Nanobody substitutions against a Psychrosphaera UPF0158 family protein

The target was a UPF0158 family protein from an unclassified Psychrosphaera, possibly a single domain of the full protein. The site was mostly helical, with adjoining loops, and mixed hydrophobic side chains with both acidic and basic ones.

Target sequence: MIIDLDEIINAVEFVSASHVFDNEAYINRKSGDIIYIGDLIDEPAPSDLNEAGKYLQIPTKRALDLGKRLALDFTALNMPDKSGYILSVFSRSGAYERFKTLLDNRGQTENWYAYENNKIKVAVIDWCKANSINYT

Starting nanobody (VHH, 120 residues): QVQLQESGGGLVQPGGSLRLSCAASGSTISLYPTGWYRQDPGKGRELVALIFSGGLTMYAGSVKGRFTISRDNAKNTVYLEMSSLKPEDTAVYYCNAISQEDPDDQVSFWGQGTQVTVSS

All structures were computer models, and every effect on binding was predicted from them rather than measured. Residues are numbered sequentially along each chain, without an antibody numbering scheme.

In the starting model, the binder's CDR1 met target Glu97, Lys100 and Thr109. Its CDR2 and framework Leu47 covered a largely hydrophobic patch around target Phe14 and Phe21. In CDR3, Asp102 formed a salt bridge with target Arg62, and Asp105 hydrogen-bonded to the target backbone from Gly94 to Tyr96. Each mutant was built on the running best and compared with it.

1. Changing serine 99 to aspartate in CDR3 left predicted affinity about the same. The serine had only grazed target Tyr96, Glu97 and Lys100, whereas the aspartate formed a salt bridge with that lysine. The pose shifted, adding hydrogen bonds to target Glu13 and Glu97 but separating binder Leu31 from target Lys100 and Thr109. Gains and losses plausibly cancelled, and the starting design remained the running best.

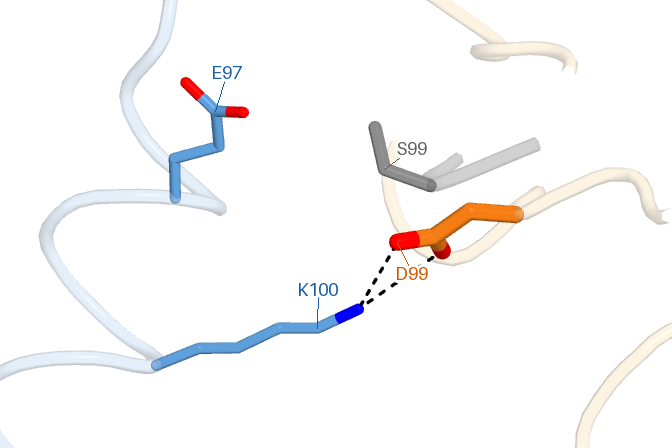
Serine 99 to aspartate near target Glu97 and Lys100, with the old side chain in gray, the new one in orange and target residues in blue. Throughout, dashed lines are the polar contacts of just the one model drawn; the text goes by what most predictions agree on, which may be fewer bonds.

2. With serine 30 to tyrosine in CDR1, the modelled interaction got much stronger. The serine had scarcely reached target Tyr113, but the tyrosine lay against both that residue and target Thr109. Elsewhere, the backbones of binder Ser53 and Gly54 gained hydrogen bonds to target Glu13, and binder Pro103 met target Arg62. The ring probably covered helical surface that serine was too small to bury. This mutant became the running best.

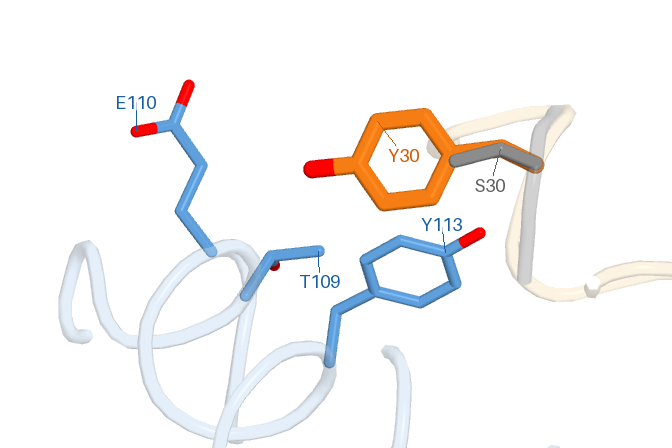
Serine 30 to tyrosine, with target Thr109, Glu110 and Tyr113.

3. A mutant combining glycine 54 to leucine and leucine 56 to isoleucine in CDR2 with phenylalanine 109 to isoleucine in CDR3 scored far below the running best. Binder Leu54 touched target Glu13 but lacked the glycine's backbone hydrogen bond to it. Binder Ile56 still met target Asn10, while Ile109 lost the phenylalanine's contact with target Glu97. Either loss may have mattered, but the substitutions were not separated. New contacts with target Leu40, Gly94 and Ala95 did not compensate, and the set was dropped.

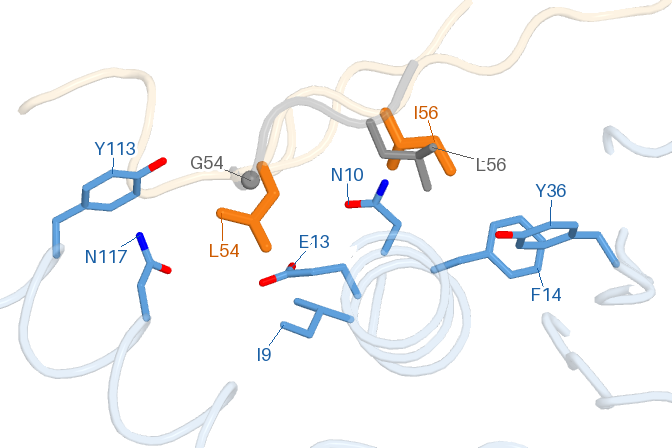
Glycine 54 to leucine and leucine 56 to isoleucine, among target residues including Asn10, Glu13 and Phe14.

4. Phenylalanine 52 to tyrosine in CDR2 scored about level with the running best. The ring still rested on target Glu13 and Phe14, and the tyrosine added contact with target Ala17 and a hydrogen bond to target Asn23. A hydroxyl gives up bonds to water when it enters an interface, which may explain the lack of net benefit. Phenylalanine stayed.

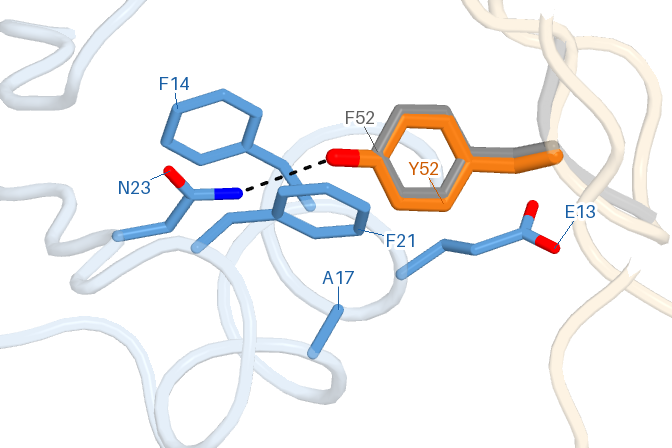
Phenylalanine 52 to tyrosine, with target Glu13, Phe14, Ala17, Phe21 and Asn23.

5. Predicted affinity was higher after changing glutamine 106 to valine in CDR3. The glutamine had made no lasting contact, while the valine settled against target Val20. A compact nonpolar side chain likely suited this hydrophobic spot better than a flexible amide did. The substitution was carried forward with binder Tyr30.

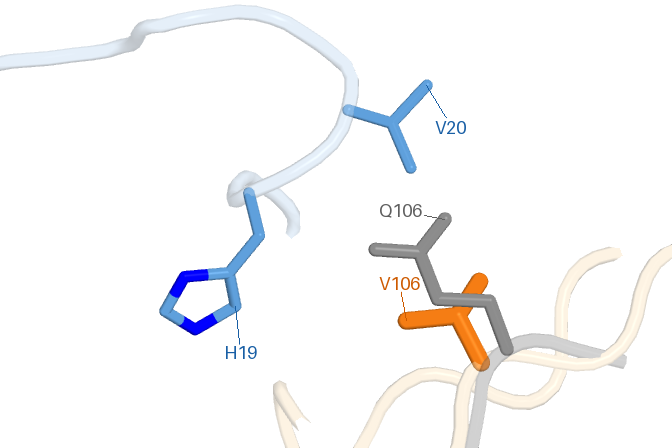
Glutamine 106 to valine beside target His19 and Val20.

6. Glycine 54 to lysine in CDR2 came with serine 99 to histidine and proline 103 to tryptophan in CDR3, and the modelled interaction got weaker. The nanobody took a different pose. Its Lys54 exchanged the glycine's bond to target Glu13 for contacts with target Asp6, Ile9 and Asn10, including a salt bridge, and its His99 hydrogen-bonded to target Tyr96. Where the proline had met target His19 and Arg62, the tryptophan lay among target Phe90, Tyr96, Phe99 and Trp112. These contacts apparently did not make up for leaving the earlier arrangement, and none of the substitutions was kept.

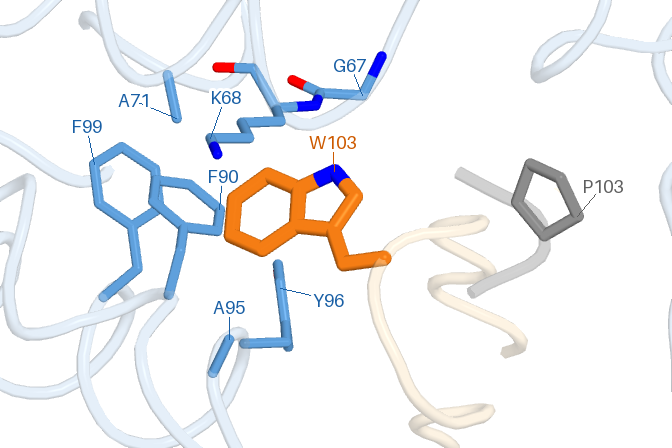
Proline 103 to tryptophan near target Phe90, Tyr96 and Phe99, with the old binder laid onto the new pose.

7. Glycine 26 to arginine in CDR1 scored above the running best. The glycine had no consistent partner, but the arginine reached target Asp104 and formed a salt bridge. Binder Tyr32 also gained packing against target Glu97. The long, positive side chain probably helped by extending the interface to an available acidic residue, and it was retained.

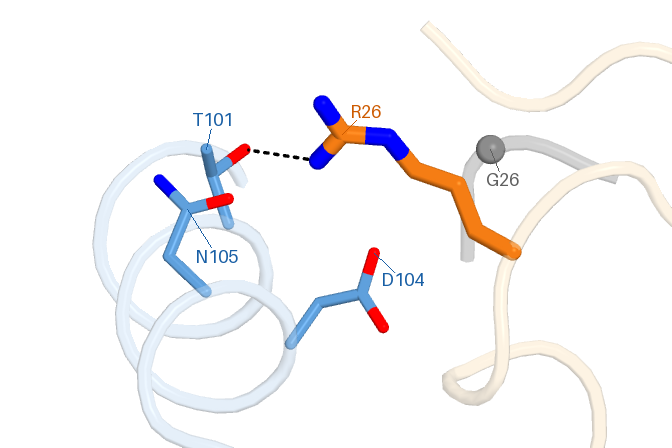
Glycine 26 to arginine, with target Thr101, Asp104 and Asn105.

8. For phenylalanine 52 to isoleucine in CDR2, predicted affinity was far lower. The isoleucine still touched target Glu13 but no longer reached target Phe14. Binder Gly54 lost its backbone bond to target Glu13, although neighbouring Ser53 gained a bond there, and binder Tyr32 let go of target Glu97. Since tyrosine had been tolerated, the position seemed to need an aromatic ring, with hydrophobicity alone being insufficient. The running best was unchanged.

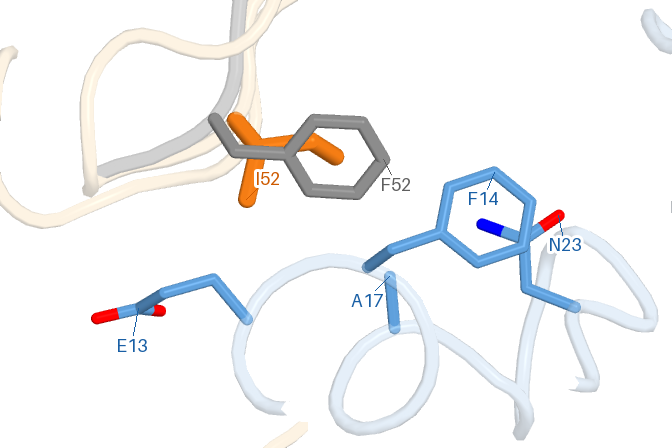
Phenylalanine 52 to isoleucine, with target Glu13, Phe14, Ala17 and Asn23.

9. Changing serine 27 to threonine in CDR1 weakened the modelled interaction. The serine had hydrogen-bonded to target Asp104 and Thr109, whereas the threonine only brushed target Lys100 and Asp104. Binder Leu31 gained a backbone bond to target Lys100, but binder Tyr32 and Arg71 lost their bonds to target Glu97 and Tyr113, respectively. The extra methyl group may have disturbed a closely fitted loop. Serine was kept.

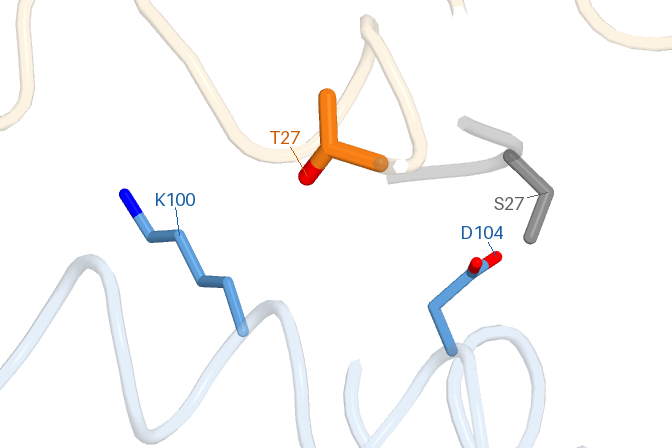
Serine 27 to threonine near target Lys100 and Asp104, with the old binder superimposed on the new pose.

10. Together, serine 53 to asparagine and glycine 54 to proline in CDR2 and serine 99 to lysine in CDR3 scored far below the running best. The backbones of binder Ser53 and Gly54 had bonded to target Tyr113 and Glu13, respectively. The mutant could not be placed reliably, so there were no new contacts to interpret. Proline restricts the backbone and lacks an amide hydrogen, making it a reasonable suspect, but its effect was not isolated. The set was discarded.

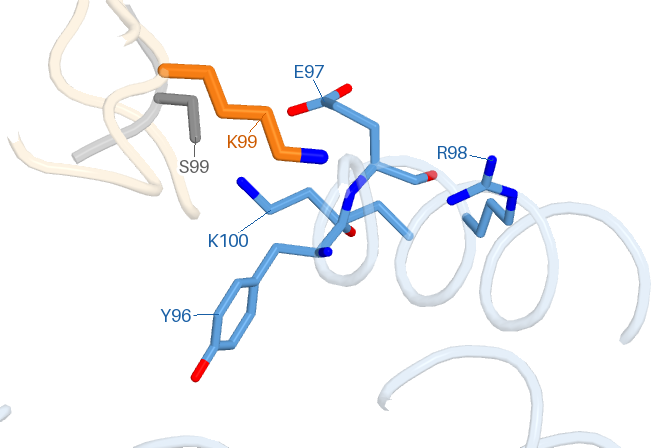
Serine 99 to lysine near target Tyr96, Glu97, Arg98 and Lys100, with the mutant laid onto the earlier design's pose.

11. Arginine 26 to glycine and tyrosine 30 to serine in CDR1, plus serine 108 to aspartate in CDR3, gave much lower predicted affinity. The two reversions removed the salt bridge to target Asp104 and the tyrosine's contacts with target Thr109, Glu110 and Tyr113. Binder Ser53 and Arg71 also lost their bonds to target Tyr113. Binder position 108 made no persistent contact in either form, so the reversions were the likelier cause, consistent with mutants 2 and 7. Nothing was carried forward.

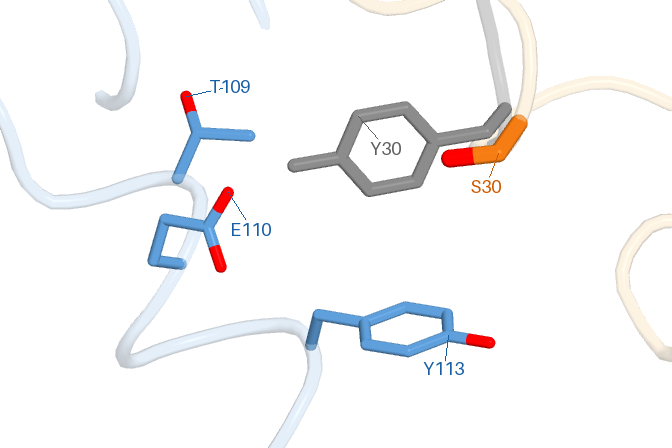
Tyrosine 30 to serine, with target Thr109, Glu110 and Tyr113.

12. On its own, serine 99 to histidine in CDR3 made the modelled interaction far weaker. The serine had made only glancing contact with target Glu97 and Lys100, yet the histidine mutant had no dependable pose and was dropped. Contacts therefore could not explain the result. As aspartate had been tolerated in the starting design, limited room for a bulkier side chain was one possible reason.

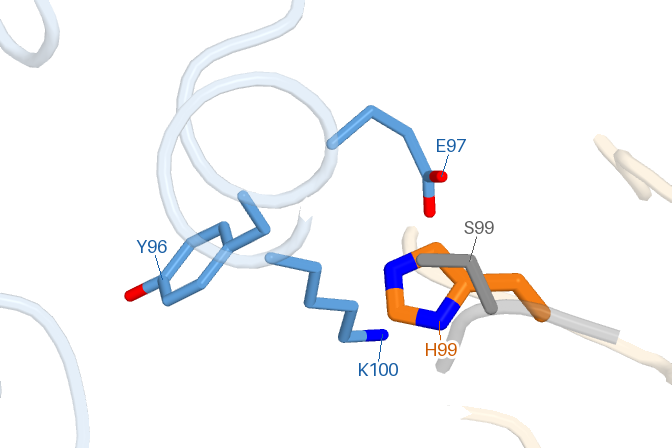
Serine 99 to histidine near target Tyr96, Glu97 and Lys100, with the mutant superimposed on the earlier design's pose.

13. Predicted affinity was far lower with tyrosine 30 to proline and tyrosine 32 to phenylalanine in CDR1, combined with leucine 56 to isoleucine in CDR2. The proline lost the tyrosine's contacts around target Tyr113, and the phenylalanine had no hydroxyl to bond with target Glu97. The pose shifted, taking binder position 56 from target Asn10 and Phe14 to target Tyr36, and detaching binder Leu31 from target Lys100 and Thr109. The damage to CDR1 probably outweighed some new CDR3 contacts, though no single substitution could be blamed. The running best stood.

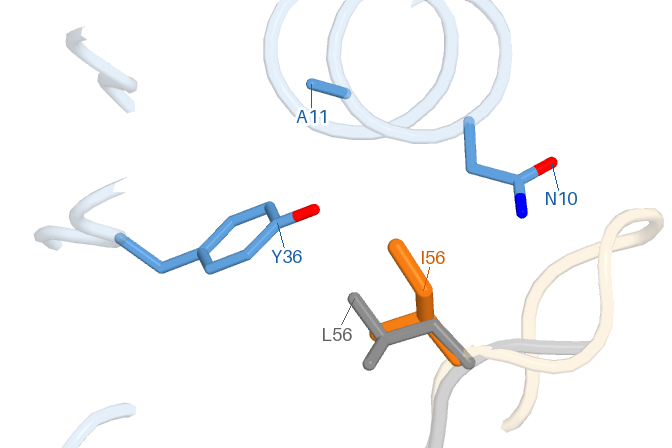
Leucine 56 to isoleucine near target Asn10, Ala11 and Tyr36, with the old binder laid onto the new pose.

14. Proline 33 to leucine in CDR1, leucine 56 to phenylalanine in CDR2 and glutamine 100 to glutamate in CDR3 together scored above the running best. Unlike the proline, binder Leu33 reached target Phe21. Binder Phe56 kept the contacts with target Asn10 and Phe14 and added target Tyr36. Binder position 100 moved from target Ser16 and Ala17 to target His19, bonding to it through the glutamate's backbone. Binder Ser99 and Leu31 gained hydrogen bonds to target Lys100, while binder Lys64 lost a salt bridge to target Asp42. Fuller coverage of the hydrophobic patch may have helped, but credit could not be divided. All three were kept.

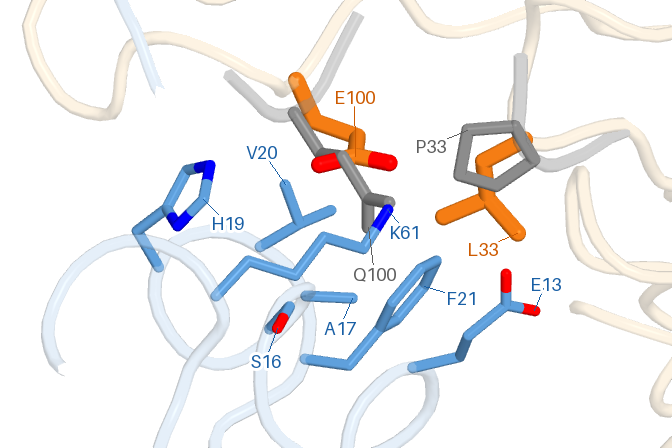
Glutamine 100 to glutamate and proline 33 to leucine, among target residues including Ser16, Ala17, His19 and Phe21.

15. Tyrosine 59 to methionine in CDR2 left the modelled interaction essentially unchanged. Both side chains merely skimmed target Leu40, suggesting a peripheral position. Added contacts elsewhere, with target Glu97, Asp104 and Glu110, brought no clear benefit, and tyrosine stayed.

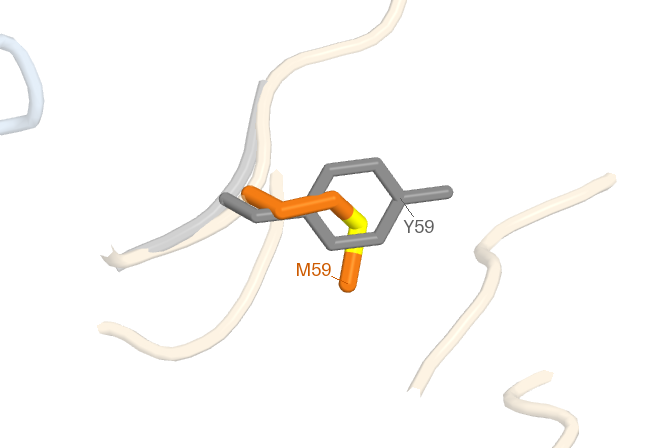
Tyrosine 59 to methionine, with no target residue close enough to be drawn.

The best design overall was mutant 14, which scored far above the start and had a confidently predicted interface. It carried glycine 26 to arginine, serine 30 to tyrosine, proline 33 to leucine, leucine 56 to phenylalanine, glutamine 100 to glutamate and glutamine 106 to valine.

Final sequence: QVQLQESGGGLVQPGGSLRLSCAASRSTIYLYLTGWYRQDPGKGRELVALIFSGGFTMYAGSVKGRFTISRDNAKNTVYLEMSSLKPEDTAVYYCNAISEEDPDDVVSFWGQGTQVTVSS

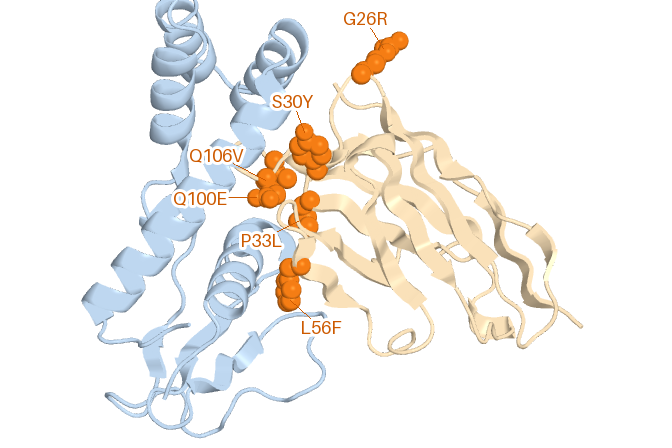
The whole final complex, with the target in pale blue, the binder in pale orange and the side chains that differ from the start as orange spheres.

For this target, the predictions favored aromatic rings at binder position 30, against target Thr109 and Tyr113, and at binder position 52, against target Glu13 and Phe14. Single substitutions also supported a small hydrophobic residue at binder position 106 for target Val20, and arginine at binder position 26 near target Asp104, although that salt bridge was not among the final model's main contacts. Binder Leu33, Phe56 and Glu100 were supported only as a group. The final interface also retained binder Leu47 and Leu50 over target Phe21, along with polar links from binder Tyr32 to target Glu97 and from binder Asp102 to target Arg62.

The predictions also favored keeping the binder's small Ser27 and Ser99, and probably Gly54, which was only ever replaced in combinations. They argued against isoleucine at binder position 52, threonine at 27, histidine at 99 and removal of the CDR1 tyrosines. An extra hydrogen bond or salt bridge was not enough by itself, and predicted affinity rose when side chains reached nearby target surface while the existing pose held.